Q: The target is a bacterial DOMON-like domain-containing protein.

Target sequence: MNVLSFSLQPFQGEEPGGDLKIEGTIGRRSDTLSIGYALLGNLSELALPAPAESPGRKDRLWEGTCLEFFLGIQNSGRYWEFNLSPAGHWNVYRFASYRKEMREEPAFASLPSRVRMEPGALRLSLDLGLGKIIPTGRAIEVAVGAVIRTVTGKTNHWALVHPGPRPDFHRRDGFTLSIPAG

Starting minibinder: SLEEREKRIMKELEKLMEELKKRFEKFMKEFKKGGTKEEAKKFLEKIGKEIEQFLKRVENKVSSSAFYEMQKLLYKLEGDFQSELKKAMEN

Structure prediction before any mutation:
């Protein structure tokens, strides 16, 4: 399994607390994609939702602290947006091209994640079956991001890169991780 | 102030979304009586252009965070309309 490590960057001009870091790993083995996030720093400054009693698909998770990743099929404008709440809620949207034809992806009935909170760290991991959405033998391009809400009401946008003048995780030139076919 | 401008523009966004929903409901009522794919395409193109015009108008008048939220809301609404029209054409 080839595992890629990543570090997210805050958007320029959004001054997050000086010691917060967002890092993680992503890898593919056969038909399974594994992604993990680590939020490292003073978590008491972050607005983190409590674990949900019944985690499920929810719309508009980006209105709170939300971990995100995007999968694009190589040589195609088609992509998916995955939204993961620290509370366990999730959603998956598919797009035909940049922000167009957005709809919930019906291929997923569940998307269970594991969330672990400890002093100075929140960790979230997910294993995902790619066969539901990615044709066999196709490489994928990945963007990773996070919307971080603070207890003071500020919002910070973290991503692998910020290619444009505003936070915009959907830009294809921000899908900088390449994962070959399984 | 920036805060006051953002509150005003957020109200404008809410108004736009309500207006688009009402126009969509009216369009769908007539579309179900015998609408065509071309009529649905033209409706969605008009809505998309209006959404893009609003976003272009406000992008430099609000914080990056507010603009991010406005994009998410409006593109989600557009996608919902498209999904509903697709279902109606399959019937």
């Amino acid at each position: 399994m080839n595992v890629l490590s990543f570090s997210l960057q805050p958007f320029q001009g959004e001054e997050p607390g000086g010691d917060l870091k967002i890092e993680g790993t992503i890898g593919r083995r056969s038909d399974t994609l594994s992604i993990g996030y680590a939020l490292l720093g003073n978590l008491s400054e972050l607005a983190l939702p409590a674990p949900a009693e019944s985690p499920g698909r929810k719309d508009r998770l980006w209105e709170g602290t939300c971990l995100e990743f995007f999968l694009g099929i190589q040589n195609s404008g088609r992509y998916w947006e995955f939204n993961l709440s620290p509370a366990g809620h999730w959603n998956v949207y598919r797009f035909a091209s940049y922000r167009k034809e957005m709809r919930e992806e019906p291929a997923f009935a569940s998307l269970p994640s594991r969330v672990r909170m400890e002093p100075g760290a929140l960790r979230l991991s997910l294993d995902l079956g790619l066969g539901k959405i990615i044709p066999t033998g196709r490489a994928i391009e990945v963007a990773v991001g996070a919307v971080i809400r603070t207890v003071t009401g500020k919002t910070n946008h973290w991503a692998l890169v910020h290619p444009g003048p505003r936070p915009d995780f959907h830009r294809r030139d921000g899908f900088t991780l390449s994962i070959p076919a399984g | 102030s920036l805060e006051e401008r953002e509150k005003r523009i957020m109200k404008e966004l809410e108004k736009l979304m309500e207006e688009l929903k009402k126009r969509f409901e009216k369009f769908m009522k007539e579309f179900k009586k015998g609408g065509t794919k071309e009529e649905a395409k033209k409706f969605l193109e008009k809505i998309g252009k209006e959404i893009e015009q609003f976003l272009k108008r406000v992008e430099n008048k609000v914080s990056s965070s507010a603009f991010y939220e406005m994009q998410k809301l409006l593109y989600k609404l557009e996608g919902d309309f498209q999904s509903e029209l697709k279902k109606a054409m399959e019937n």

A: Every structure and binding outcome here is predicted from a computed model, not measured.

Q: Does mutating binder Gln82 to Gly make it bind better?

A: Yes, predicted binding goes up, and this mutant becomes the template for further mutations. Gln82, on helix 3, rests against target Glu101, whereas glycine makes no lasting contact. The contacts don't explain the gain.

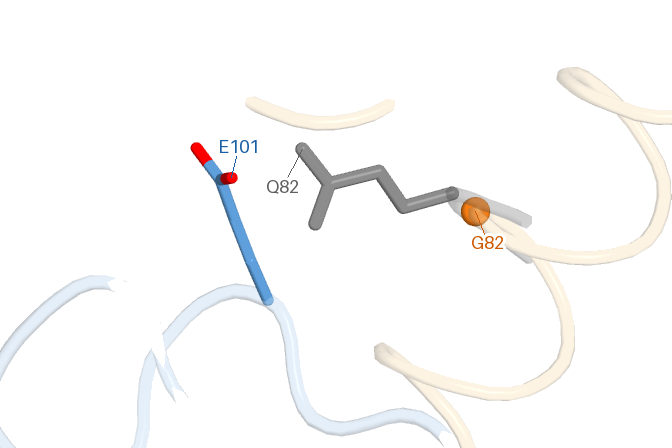
Gln82 to Gly near target Glu101, with the old side chain gray, the new residue orange and the target's residues blue. These views use one predicted model apiece and draw its polar contacts as dashes; only those that persist from model to model count as bonds in the text.

Q: Does Ser83 to Lys give better affinity than the template has?

A: No, predicted affinity is poorer. This helix 3 serine grazes target Met102 and Arg103, and lysine only brushes Arg103 and Glu104. A positive charge may be unwelcome beside that arginine, though binder Lys86 no longer sits close to it.

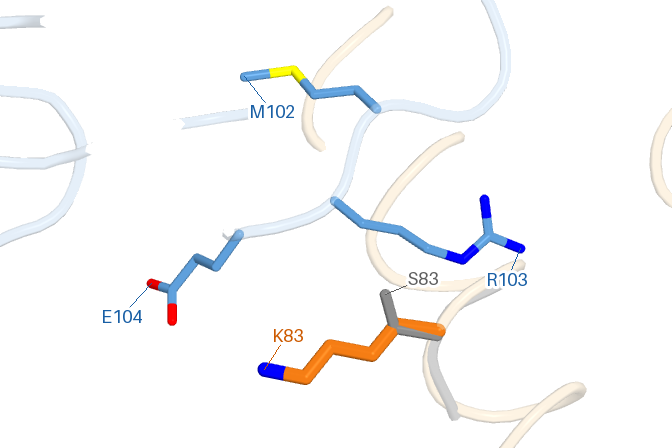
Ser83 to Lys near target Met102, Arg103 and Glu104.

Q: Does the Leu73 to Val mutant lose affinity?

A: No, modelled affinity is preserved, and the template stays. Leu73, on helix 3, lightly touches target Arg60 and Glu63, and valine still grazes Arg60. Shortening so marginal a side chain apparently costs little.

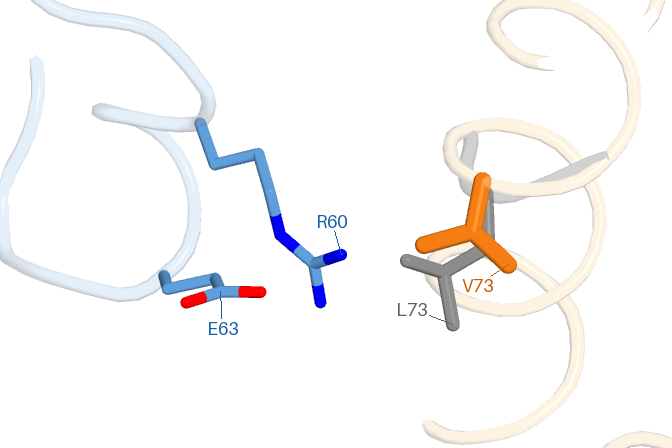
Leu73 to Val near target Arg60 and Glu63.

Q: Is Leu73 to Arg a gain-of-affinity mutation?

A: No, it reduces predicted affinity. A neutral side chain gives way to a positive one close to target Arg60, so repulsion is the likely cause.

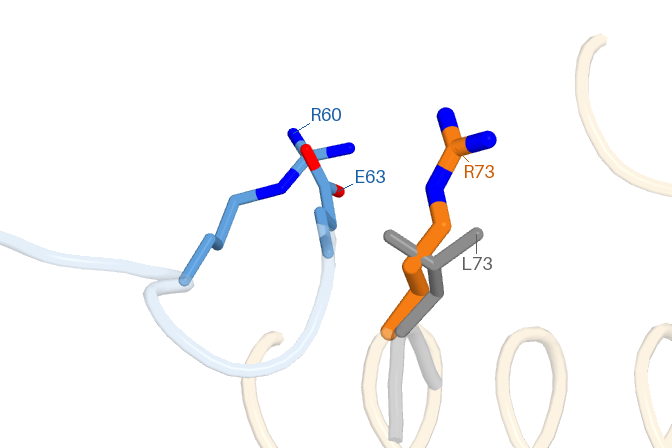
Leu73 to Arg near target Arg60 and Glu63.

Q: What's the verdict on Glu59 to Asp, Tyr75 to Phe and Lys76 to Ile together?

A: Unfavorable: far weaker predicted binding. In the template, Glu59 on helix 2 forms a salt bridge with target Arg166. On helix 3, Tyr75 lies against target Arg99, while Lys76 pairs with target Asp59 and touches Trp62, Tyr93 and Met102. The mutant can't be placed reliably, so its contacts are unknown, and no single mutation can be blamed.

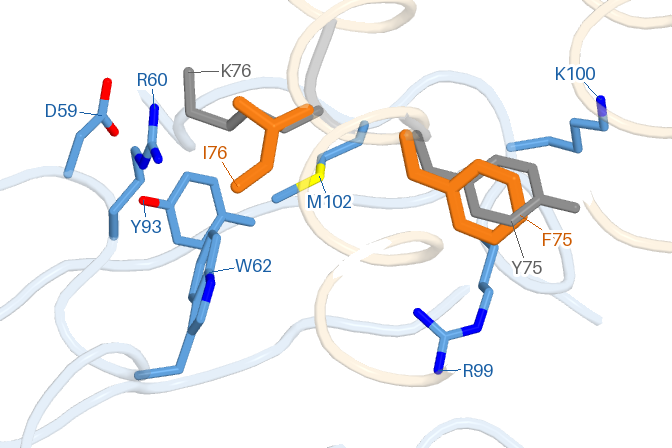
Lys76 to Ile and Tyr75 to Phe, laid onto the template's pose, near target Asp59, Trp62, Tyr93, Arg99 and Met102.

Q: Do Glu69 to Arg, Lys72 to Met and Tyr75 to Glu improve binding?

A: No, the mutant is predicted to bind far worse, and its position on the target is uncertain. These helix 3 mutations all alter charge. In the template, Glu69 pairs with target Arg149 and Tyr75 meets target Arg99, while Lys72 lies on target Trp62, pairs with Glu81 and hydrogen-bonds to His170. Losing the salt bridges plausibly hurts, but the effects can't be separated.

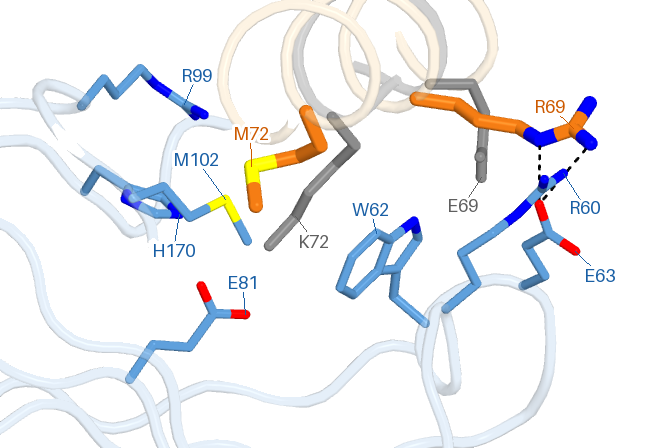
Lys72 to Met and Glu69 to Arg near target Trp62, Glu63, Glu81 and His170.

Q: Does Tyr75 to Asp alone give better affinity than the template?

A: No, computed affinity is about equal, so tyrosine stays. Aspartate keeps the contact with target Arg99 and adds a salt bridge to it, and binder Glu69 is no longer near the like-charged target Glu63. Losses may offset this: binder Glu52 gives up its salt bridge to target Lys100, and binder Lys72 its hydrogen bond to target His170.

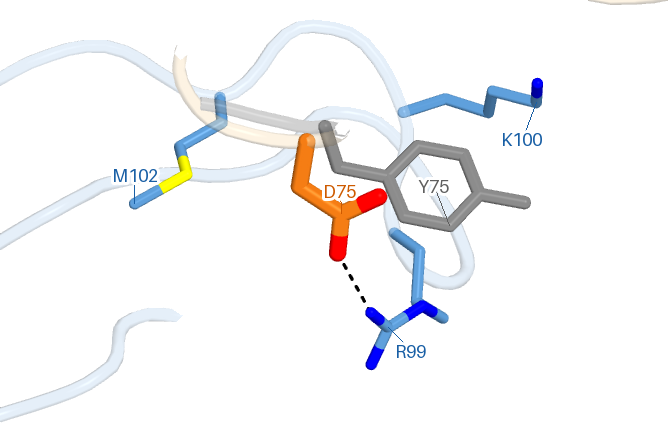
Tyr75 to Asp near target Arg99, Lys100 and Met102.

Q: Does the Ser64 to Asn mutant lose affinity?

A: No, it gains a great deal of predicted affinity and becomes the template. Both residues sit against target Pro167 at the start of helix 3. Elsewhere, binder Tyr68 now meets target Trp62 and binder Gln71 hydrogen-bonds to target Arg99, although binder Lys76 leaves target Tyr93. Asparagine may help by subtly reseating the helix.

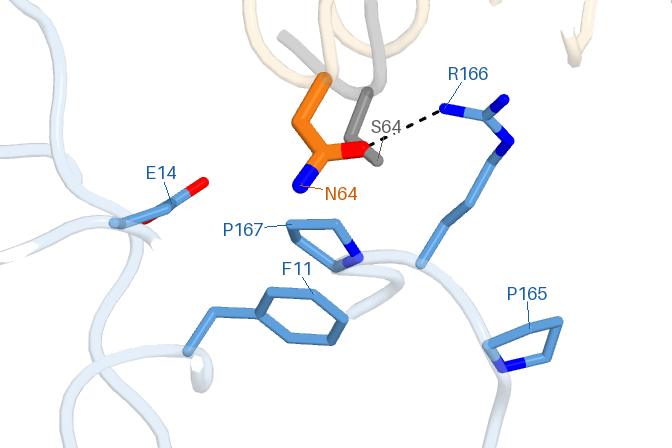
Ser64 to Asn near target Phe11, Glu14 and Pro167.

Q: Are Glu52 to Tyr, Glu59 to Gln and Phe67 to Gln a gain-of-affinity combination?

A: No, they sharply reduce predicted affinity. In the template, Glu52 on helix 2 pairs with target Lys100, while Glu59 and helix 3's Phe67 both lean on target Arg166. Disturbing these supports may be the trouble, but no dependable bound arrangement emerges to show it.

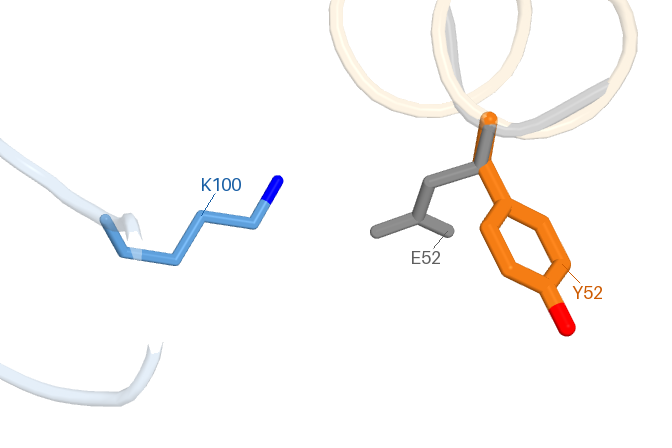
Glu52 to Tyr, laid onto the template's pose, near target Lys100.

Q: What's the verdict on Met28 to Leu, Lys76 to Phe and Lys86 to Ser?

A: Unfavorable: much weaker modelled binding. Position 28, on helix 1, has no stable target contact either way. Ser86, on helix 3, replaces a like-charge approach to target Arg103 with a hydrogen bond. Phe76 still touches target Asp59 and Met102 and adds Tyr93, but loses the salt bridge to Asp59. A rigid ring may fit poorly there, though its effect isn't isolated.

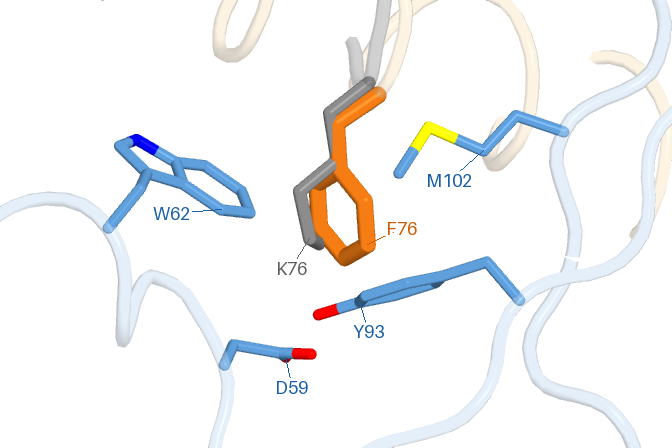
Lys76 to Phe near target Asp59, Trp62, Tyr93 and Met102.

Q: Do Ser65 to Ala, Glu69 to Asn and Lys76 to Met make it bind better?

A: Yes, predicted binding goes up, and all three helix 3 mutations enter the template. Ala65 touches target Thr155 as serine does. Asn69 forgoes the salt bridge to target Arg149 and only skims Trp62 and Glu63. Met76 gives up target Asp59 and nestles against Trp62, Tyr93 and Met102, while binder Asn64 gains a hydrogen bond to target Glu14. Flexible, nonpolar methionine plausibly suits its hydrophobic neighbors, but the credit belongs to the set.

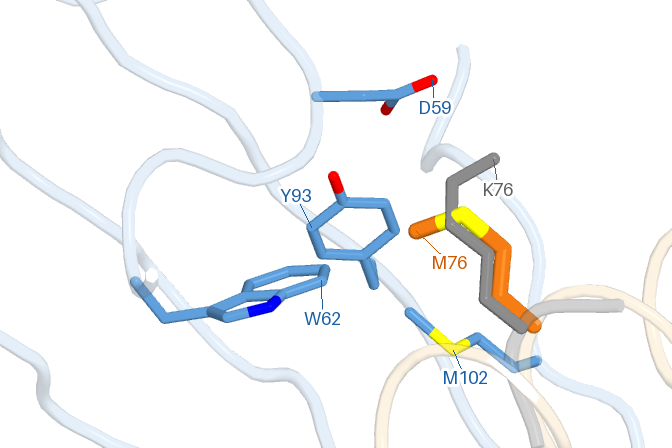
Lys76 to Met near target Asp59, Trp62, Tyr93 and Met102.

Q: Does Phe67 to Glu give better affinity than this template?

A: No, predicted affinity is far poorer. Glutamate keeps contact with target Arg166 and even adds a salt bridge, but binder Met76 loses target Tyr93. An aromatic face against this arginine seems worth more than an opposite charge.

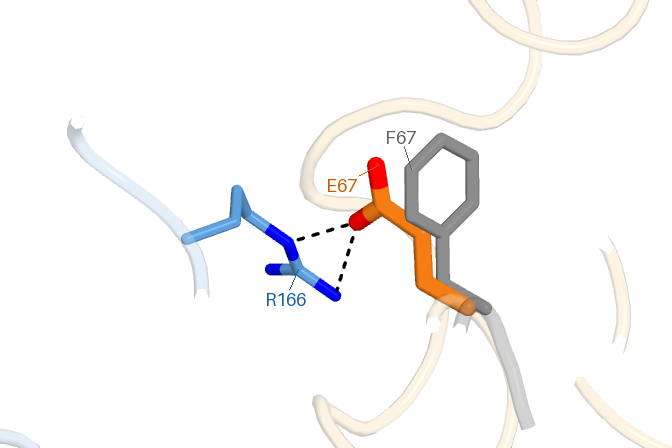
Phe67 to Glu beside target Arg166.

Q: Does a mutant with Lys72 to Arg, Leu73 to Pro and Ser83 to Met lose affinity?

A: Yes, much of its computed affinity is lost. Arg72 retains target Trp62 and the salt bridges to target Glu68 and Glu81, but drops the His170 hydrogen bond and nears the positive Arg99. Pro73 still touches target Arg60, though proline tends to disrupt helices, and Met83 just grazes target Arg103. Binder Gln71 also loses its hydrogen bond to target Arg99, and binder Met76 its contact with target Trp62. Both repulsion and helix distortion could contribute.

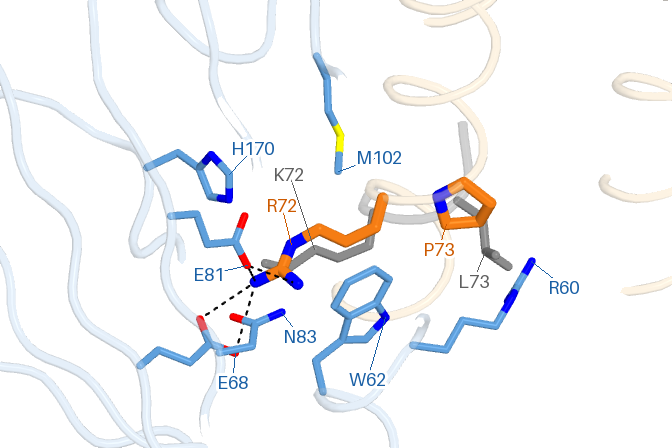
Lys72 to Arg and Leu73 to Pro near target Arg60, Trp62, Glu68, Glu81 and His170.

Q: Do Asn69 to Glu, Gln71 to Ala and Leu73 to Arg bring a gain in affinity?

A: No, they greatly reduce predicted affinity. Glu69 regains its salt bridge to target Arg149 but sits near the negative Glu63. Ala71, on helix 3, loses the hydrogen bond and most contact with target Arg99. Arg73 again puts a positive charge by target Arg60, and since it hurts alone in an earlier template, it probably shares the blame.

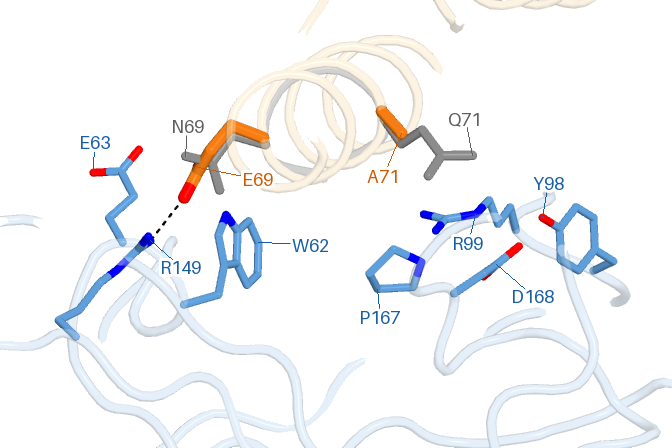
Gln71 to Ala and Asn69 to Glu near target Glu63, Arg99 and Arg149.

Q: What's the verdict on Leu73 to Phe?

A: Indifferent: no real change in predicted binding, so leucine stays. The ring keeps target Arg60 and also reaches Glu63. Taken with valine, this suggests the position tolerates nonpolar side chains of varied size.

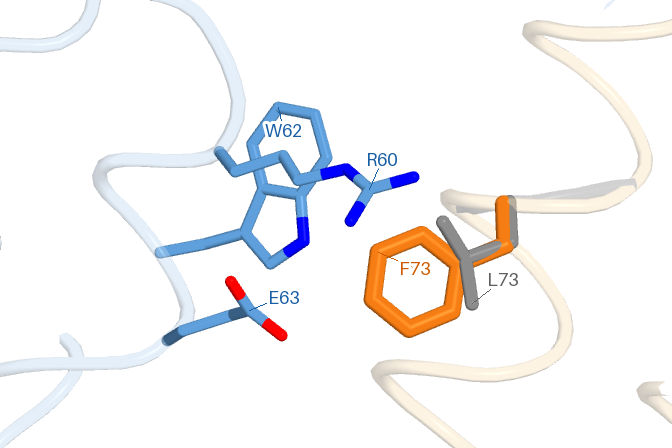
Leu73 to Phe near target Arg60, Trp62 and Glu63.

Q: Does Gly48 to Asp make it bind better?

A: No, modelled binding stays about the same, and the template keeps glycine. Gly48, on helix 2, hardly reaches target Lys100. Aspartate forms a salt bridge with that lysine while binder Glu78 loses its own, apparently an even trade.

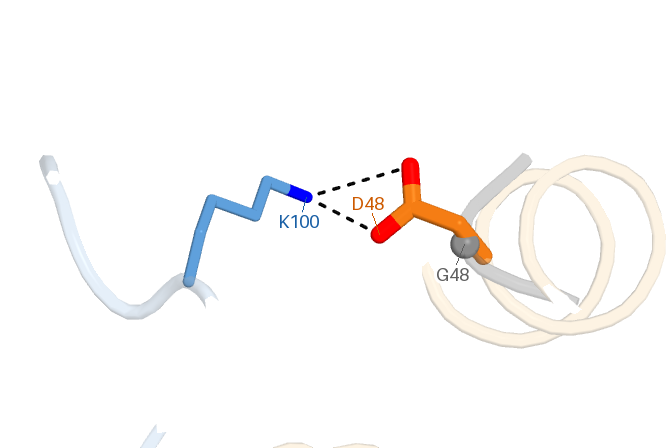
Gly48 to Asp beside target Lys100.

Q: Does Ser63 to Phe give better affinity than the template?

A: No, predicted affinity is about equal, so serine stays. In this loop before helix 3, neither residue keeps contact with the target.

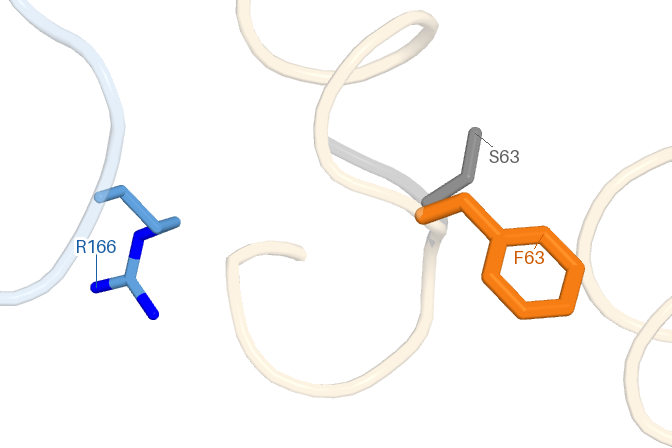
Ser63 to Phe with target Arg166.

Q: Which design comes out best?

A: The one carrying Ser64 to Asn, Ser65 to Ala, Glu69 to Asn, Lys76 to Met and Gln82 to Gly. It is predicted to bind far better than the start, with a confidently modelled interface.

Its sequence: SLEEREKRIMKELEKLMEELKKRFEKFMKEFKKGGTKEEAKKFLEKIGKEIEQFLKRVENKVSNAAFYNMQKLLYMLEGDFGSELKKAMEN

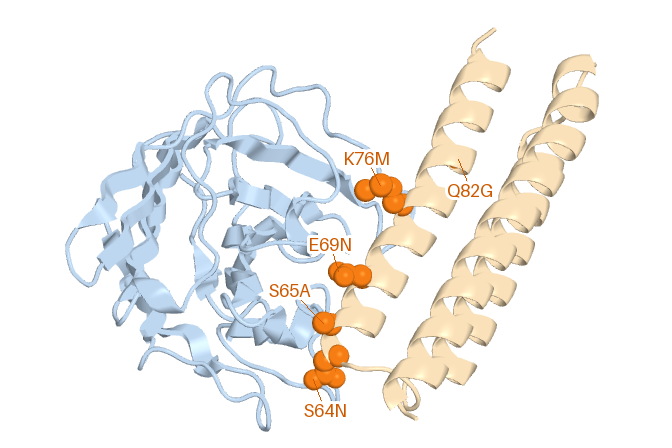
The final complex, with the target pale blue, the binder pale orange and the side chains that differ from the start as orange spheres.

Q: What does this target want from a binder?

A: The predictions favor an interface carried by helix 3. At its center, the binder's aromatic Tyr68 contacts target Trp62, Val147, His157 and Phe169 and hydrogen-bonds to target Glu68. The binder's positive Lys72 engages target Glu68, Glu81 and His170.

Around these, they favor asparagine at binder position 64 by target Glu14 and Pro167, and an aromatic ring at 67 against target Arg166. A hydrogen-bonding glutamine at 71 and a flexible, nonpolar methionine at 76 also look useful, though they change only in combinations. Target Arg99 accepts tyrosine or aspartate at binder position 75. Binder Glu52 and Glu78 supply negative partners for target Lys100, and binder Glu59 supports target Arg166.

The predictions disfavor arginine at binder position 73 and lysine at 83, both near target arginines, along with glutamate at 67 and probably proline within helix 3. An added salt bridge is no sure gain when it costs an existing contact.